Biochemist: How does a nanobody grip a mostly helical surface where hydrocarbon side chains lie among acids, amides and arginines? The target is a RelE-family toxin from a Lachnospiraceae toxin-antitoxin system.

Its sequence is MEYSNFSYYLTDCAQNDLANIVEYIDRELCNRDAAISFIQHFEKEMENLCKFPNIGSRLNNIYLKRNDICKVTVKNYIVYYFVEKRKNMIVVVRIGHSLQNQDNLLK

The starting nanobody is QVQLVESGGGVVQPGRSLRLSCAASGFNLGFRVVGWYRQAPGKQRELVASINTLLDETYYADSVKGRFTISRDNSKNTMYLQMNSLKPEDTAVYYCAKADKLLSISSASVWGQGTQVTVSS

Backbone model:
Amino acid sequence: MEYSNFSYYLTDCAQNDLANIVEYIDRELCNRDAAISFIQHFEKEMENLCKFPNIGSRLNNIYLKRNDICKVTVKNYIVYYFVEKRKNMIVVVRIGHSLQNQDNLLK
Amino acid sequence: QVQLVESGGGVVQPGRSLRLSCAASGFNLGFRVVGWYRQAPGKQRELVASINTLLDETYYADSVKGRFTISRDNSKNTMYLQMNSLKPEDTAVYYCAKADKLLSISSASVWGQGTQVTVSS
Repeated sequence: MEYSNFSYYLTDCAQNDLANIVEYIDRELCNRDAAISFIQHFEKEMENLCKFPNIGSRLNNIYLKRNDICKVTVKNYIVYYFVEKRKNMIVVVRIGHSLQNQDNLLK
Repeated sequence: QVQLVESGGGVVQPGRSLRLSCAASGFNLGFRVVGWYRQAPGKQRELVASINTLLDETYYADSVKGRFTISRDNSKNTMYLQMNSLKPEDTAVYYCAKADKLLSISSASVWGQGTQVTVSS
């Protein structure tokens, strides 16, 4: 089994999504241990995705401008990304709660 | 390209203050563990202060607690180290650094060029 040598990049929107999720868990839910656990799972899933860039599910949503958006799950959140194969790059575009409306998050 | 550039070093008398700046480009400081290291002549580089902005946590070495304050300005993508009550033992080259991990500075991967701080009479 061969591992790919991808790296990942968060867009400004994705960085803000990550920060807001961590702040919500840590500050509003008053649960720093859960916030730390979420960050650890996020890092582990992103490292796994960089080794196996094809493991996510492709979105089949006719309302999106792109047809190559994929998703993976981290806890109760979905990480939305596309794969830039020419650059060996995973580009995370948004991170949202699993119950959140995809169209509003990804428009 | 990820880059860190320090400024604000100089020569000052004991008891005075300096503020160091670290301008970041190619990444947002607000989502990374970043910090300040220093290296005196003939000594190993040591961690002085760090900030994990996702968890809003700061660390200070015992030798600088109560005298140094780390902070950041996201609108300028710049980190600061306010150094008060400077002592001769604070004399060193100060480096800003960025970690690869979101929770720990222990594996800093990007370094600035350094700025000299000299505290002497």

Structural biologist: It has to cover the greasy groups while leaving the polar ones water or a partner. All structures here are computed, and every verdict on binding is a prediction from a modeled interface, with nothing measured. Numbering runs sequentially along each chain, without an antibody scheme. Each step is compared with the reference, the best design so far.

Biochemist: What happens with F31T, L55I and L103H, one change in each CDR?

Structural biologist: Predicted binding is greatly reduced. At the start, binder Phe31 grazes target Gln15, Leu55 rests on target Ile39 and makes a backbone hydrogen bond with target Arg32, and Leu103 lies against target Ile39 and Gln40. The variant cannot be placed reliably, so no single change can be blamed.

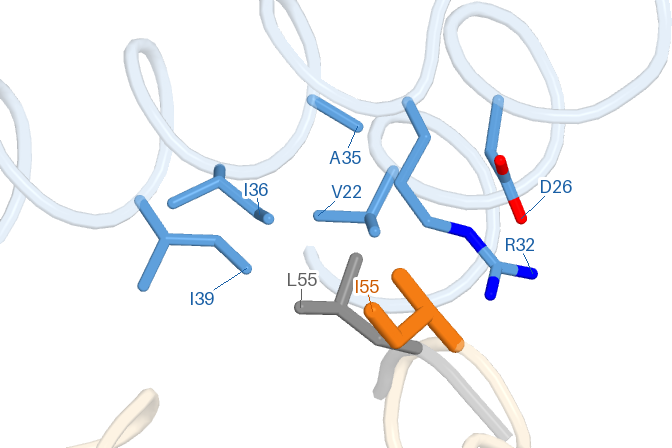
L55I near target Arg32, Ile36 and Ile39, with the old side chain gray, the new one orange and target residues blue. Dashes in these pictures mark polar contacts in a single prediction; some don't hold up in repeat predictions, and the text doesn't count them.

Biochemist: And G30R with F31V, both in CDR1?

Structural biologist: This pair is predicted to improve binding and becomes the reference. Gly30 has no lasting contact, whereas Arg30 lies over target Ala19, hydrogen-bonds to Asn20 and forms a salt bridge with Glu23. Val31 settles against target Gln15, where binder Asn28 trades packing for a backbone hydrogen bond. Arginine's long stem and charged tip plausibly suit this helix, though valine may contribute too.

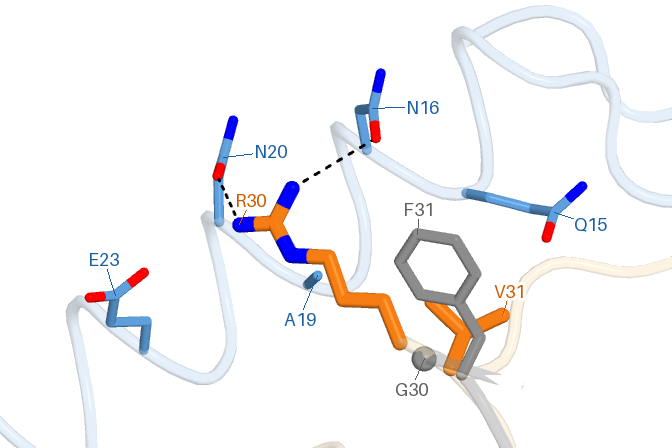
G30R and F31V beside target Gln15, Ala19, Asn20 and Glu23.

Biochemist: What about N28T in CDR1, with L54M and E57D in CDR2?

Structural biologist: The variant outperforms the reference in silico, and all three changes carry forward. Thr28 keeps the backbone bond to target Gln15 and adds packing. Met54 still touches target Val22 and Ile39, exchanges Ala19 for Leu18, and gains a backbone hydrogen bond with target Arg27. The shorter Asp57 gives up a salt bridge to target Arg32, which therefore seems dispensable here.

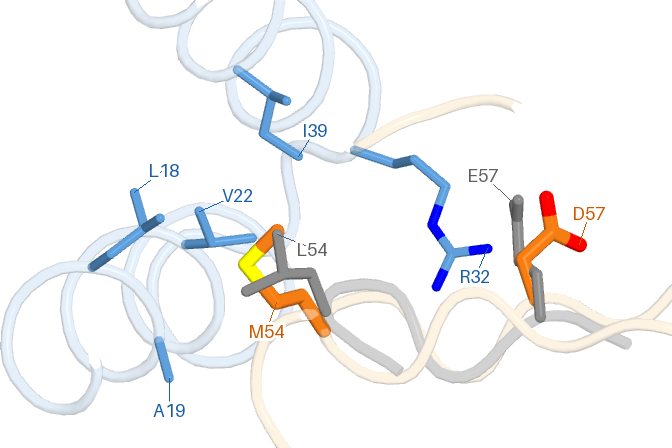
L54M and E57D with target Leu18, Val22, Arg32 and Ile39.

Biochemist: How do M54F and, in CDR3, L102I fare?

Structural biologist: They are strongly disfavored by the calculation. Ile102 keeps leucine's contacts with target Ile39, Phe42 and Glu43. Phe54 loses target Leu18 and the Arg27 bond, meeting Asp26 and Ala35 instead. The nanobody shifts, and its Leu55 loses the backbone bond to target Arg32. The rigid ring may fit poorly where methionine can bend.

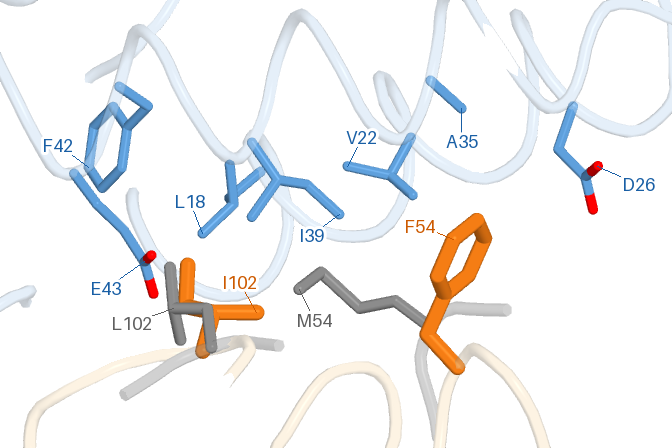
M54F and L102I among target Leu18, Val22, Ile39 and Phe42.

Biochemist: Suppose the step is R30S with D100G.

Structural biologist: Predicted binding is reduced. In the reference, Arg30 bonds to target Asn16, Asn20 and Glu23, while serine only brushes Ala19. Asp100 in CDR3 has just a glancing contact with target Glu43 to lose, so the missing arginine is the likelier cause.

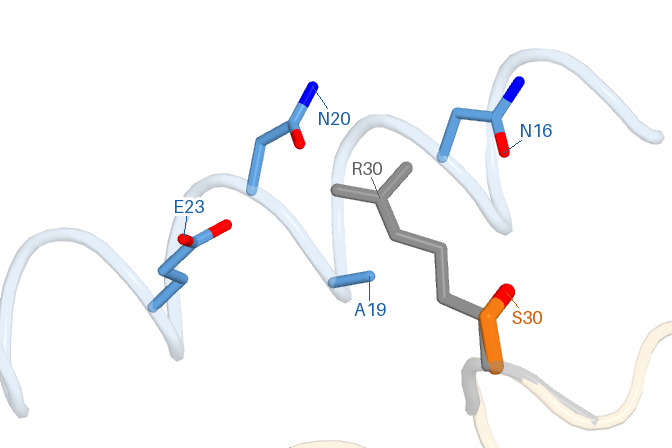
R30S facing target Asn16, Ala19, Asn20 and Glu23.

Biochemist: And R30N with V31L?

Structural biologist: That underperforms in silico by a wide margin. Leu31 covers target Gln15 and Ala19 as valine does, but Asn30 holds none of arginine's partners, presumably for lack of reach and charge. Binder Thr28 also lets go of target Gln15.

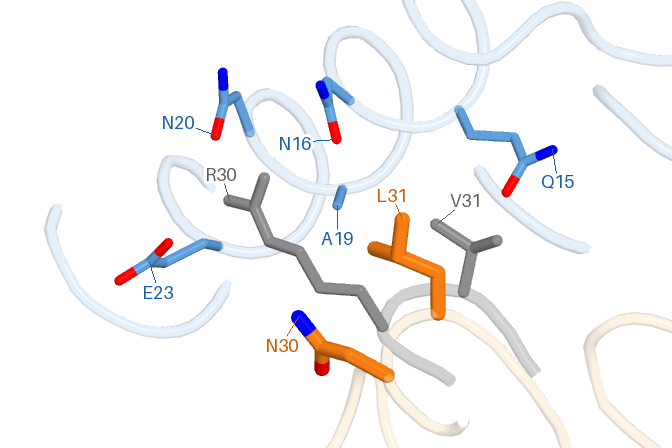
R30N and V31L along target Gln15, Ala19, Asn20 and Glu23.

Biochemist: What do V31F, R32K and M54L do?

Structural biologist: They are predicted to impair binding. Phe31 keeps valine's partners, and Lys32 drops the faint contact between the binder's own Arg32 and target Gln15. Leu54 lacks methionine's contact with target Leu18 and its bond to Arg27. Binder Thr28 again loses target Gln15, so the cost may be spread over both loops.

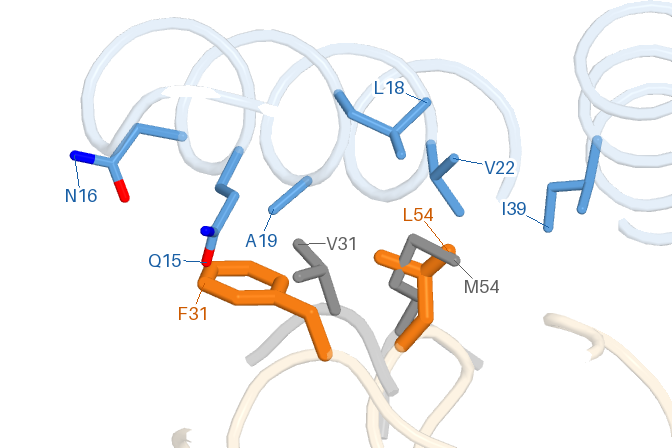
V31F and M54L with target Gln15, Leu18, Ala19 and Val22.

Biochemist: How about D56W and D100H?

Structural biologist: Predicted binding is sharply reduced. Asp56 in CDR2 forms a salt bridge with target Arg27, while tryptophan merely leans on it, probably a poor substitute for an opposite charge. His100 finds no stable partner, and binder Thr28 loses its backbone bond, so other losses may contribute.

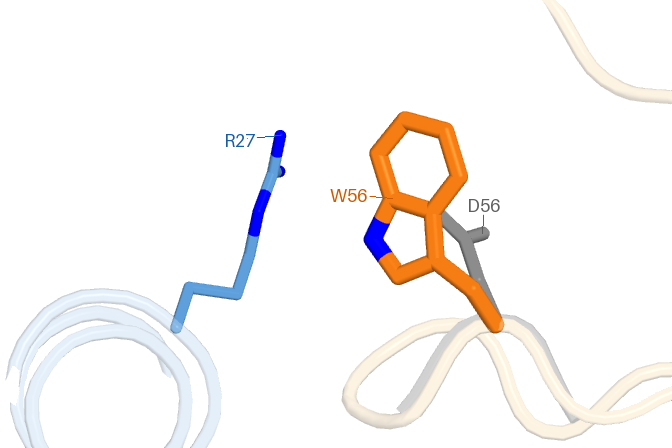
D56W next to target Arg27.

Biochemist: What comes of L102M with L103N?

Structural biologist: The calculation heavily disfavors them. The two leucines together cover target Ile39, Gln40, Phe42 and Glu43. The variant has no trustworthy pose, so it is only an inference that polar asparagine suits this patch badly.

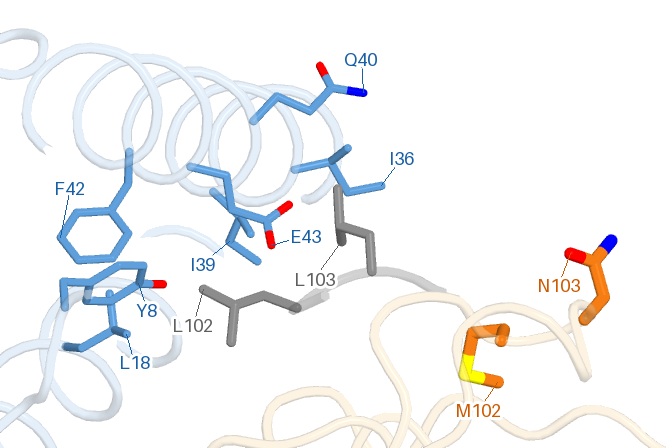
L102M and L103N, laid onto the reference pose, near target Ile39, Gln40, Phe42 and Glu43.

Biochemist: And R30N paired with M54L?

Structural biologist: This step underperforms in silico. Asn30 only skims target Asn16 and Ala19, with no salt bridge to Glu23. Leu54 packs against target Leu18, Ala19, Val22 and Ile39 but lacks the Arg27 bond. Since hydrophobic contact survives there, the missing polar links are a reasonable explanation.

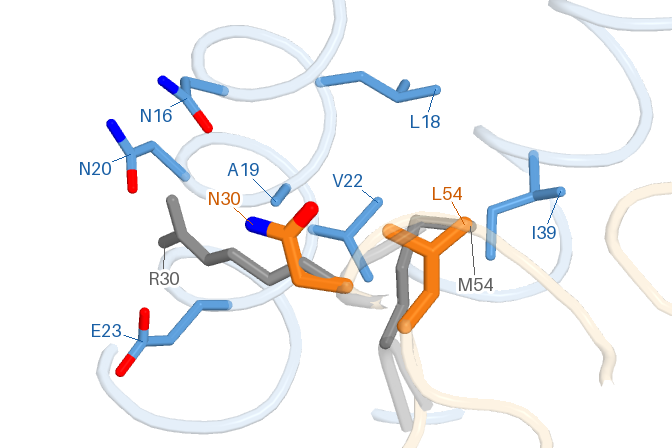
R30N and M54L with target Asn16, Ala19, Val22 and Glu23.

Biochemist: What is the result for T28V, R30K and L102N?

Structural biologist: They are predicted to impair binding severely. No dependable pose emerges, so the new contacts are unknown. Valine removes the hydroxyl from a residue touching target Gln15, lysine offers fewer hydrogen bonds than arginine, and asparagine replaces a leucine lying on target Ile39 and Phe42. Any of these could matter.

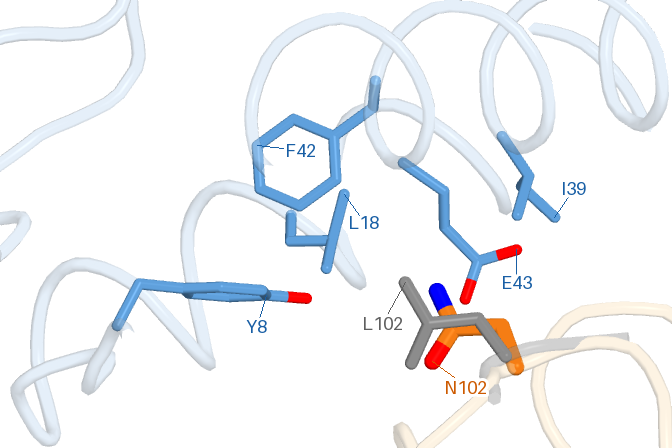
L102N, laid onto the reference pose, near target Ile39, Phe42 and Glu43.

Biochemist: What about R32A and V34L in CDR1?

Structural biologist: Predicted binding is improved, making this the new reference. Binder Arg32 only grazes target Gln15, Ala32 has no lasting contact, and neither does either residue at position 34. The contacts do not explain the gain.

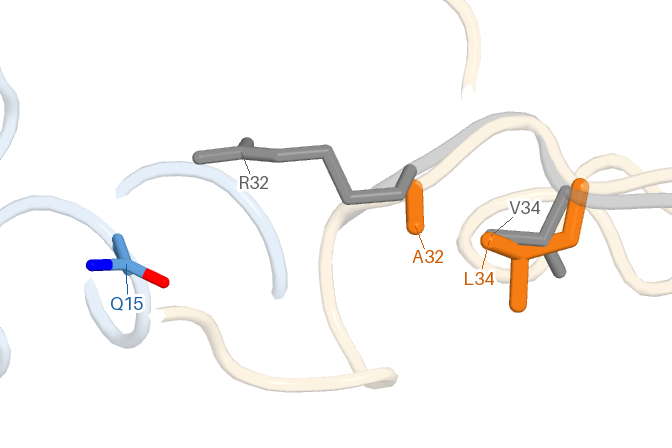
The binder's R32A and V34L, with target Gln15.

Biochemist: How do V31I, L102V and L103G compare with that?

Structural biologist: They greatly underperform in silico. Ile31 adds target Leu18. Val102 also reaches it but loses Ile39, and Gly103 gives up packing on target Ile36, Ile39 and Gln40 for a backbone bond to Glu43. Binder Met54 loses its bond to target Arg27 too. Stripping hydrocarbon from CDR3 probably outweighs the additions.

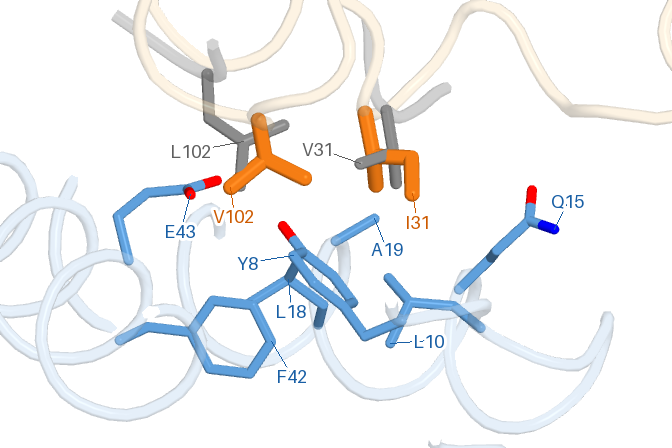
V31I and L102V among target Gln15, Leu18, Phe42 and Glu43.

Biochemist: And L55F with L103I?

Structural biologist: The pair is disfavored by the calculation. Phe55 keeps the backbone bond and spreads over target Val22, Asp26, Arg32, Ala35 and Ile36, but leaves Ile39. Ile103 holds only target Ile39, and binder Val31 slips off target Gln15. The ring's broader coverage apparently fails to offset these losses.

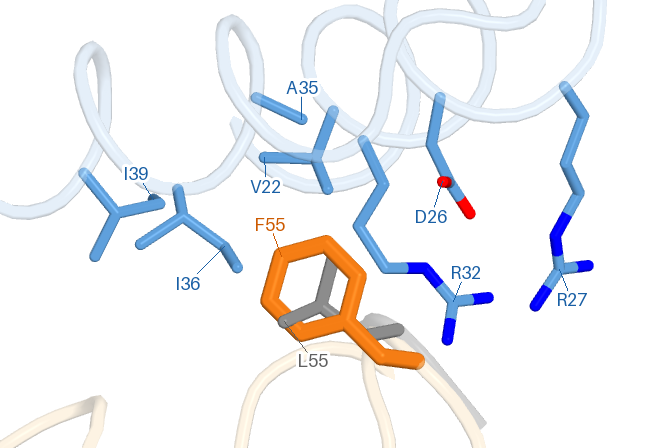
L55F with target Val22, Asp26, Arg32, Ile36 and Ile39.

Biochemist: What follows from F27Q, L55Q and L103Y?

Structural biologist: Predicted binding is much reduced. In CDR1, position 27 goes from brushing target Gln15 to resting on Tyr9. Gln55 hydrogen-bonds to target Asp26 but loses Ile39 and the backbone bond to target Arg32. Tyr103 loses target Gln40, and binder Met54 its bond to target Arg27. The new polar contacts seem not to replace the leucines' fit.

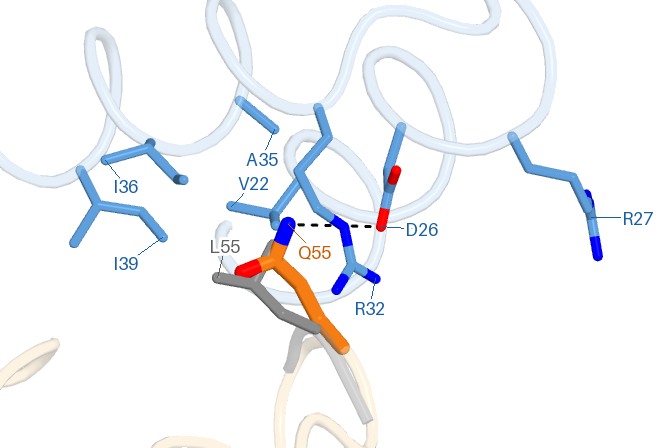
L55Q near target Val22, Asp26, Arg32 and Ile39.

Biochemist: And R30G, V31F and A32D?

Structural biologist: These are strongly disfavored in silico. Phe31 adds target Leu18 and Asp32 finds no steady partner, while Gly30 surrenders all of arginine's contacts. Binder Thr28 and Met54 lose their backbone bonds as well. This fits the earlier signs that Arg30 matters.

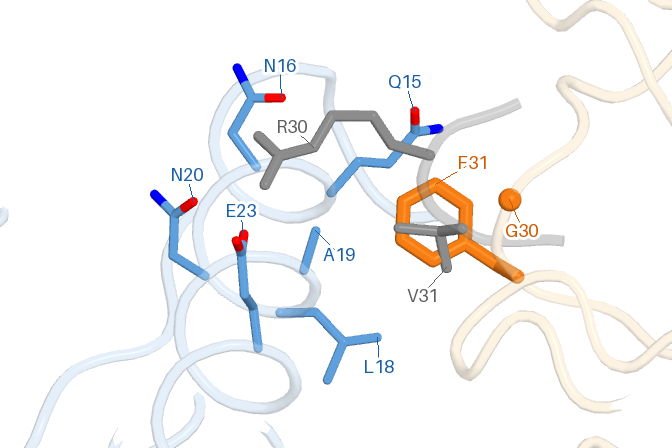
R30G and V31F beside target Gln15, Leu18, Asn20 and Glu23.

Biochemist: Which design is best overall?

Structural biologist: The one carrying N28T, G30R, F31V, R32A, V34L, L54M and E57D. It far outperforms the start in silico, and its predicted interface is moderately confident.

Its sequence is QVQLVESGGGVVQPGRSLRLSCAASGFTLRVAVLGWYRQAPGKQRELVASINTMLDDTYYADSVKGRFTISRDNSKNTMYLQMNSLKPEDTAVYYCAKADKLLSISSASVWGQGTQVTVSS

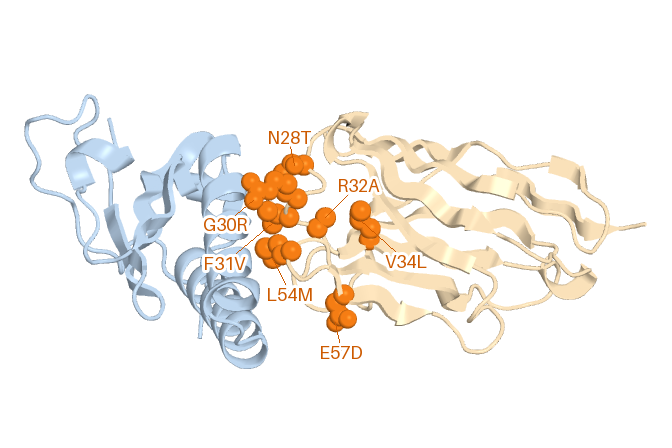
The final complex, with the target pale blue, the binder pale orange and side chains that differ from the start as orange spheres.

Biochemist: So what does this target want from a binder?

Structural biologist: The predictions favor a nonaromatic, hydrophobic center: binder Met54, Leu55, Leu102 and Leu103 around target Ile39, reaching to Leu18, Val22, Ile36 and Phe42. Around it they favor complementary charges, with binder Arg30 on target Glu23 and the nearby asparagines, and binder Asp56 on target Arg27. Binder Lys101 also pairs with target Glu47, though no step tests it. Compact Thr28 and Val31 on the binder cover target Gln15.

The calculation disfavors designs that replace Arg30 or Asp56, put rings at 54 or 55, or make the central leucines smaller, polar or beta-branched. Because every step combines changes, each of these single-position preferences remains an inference.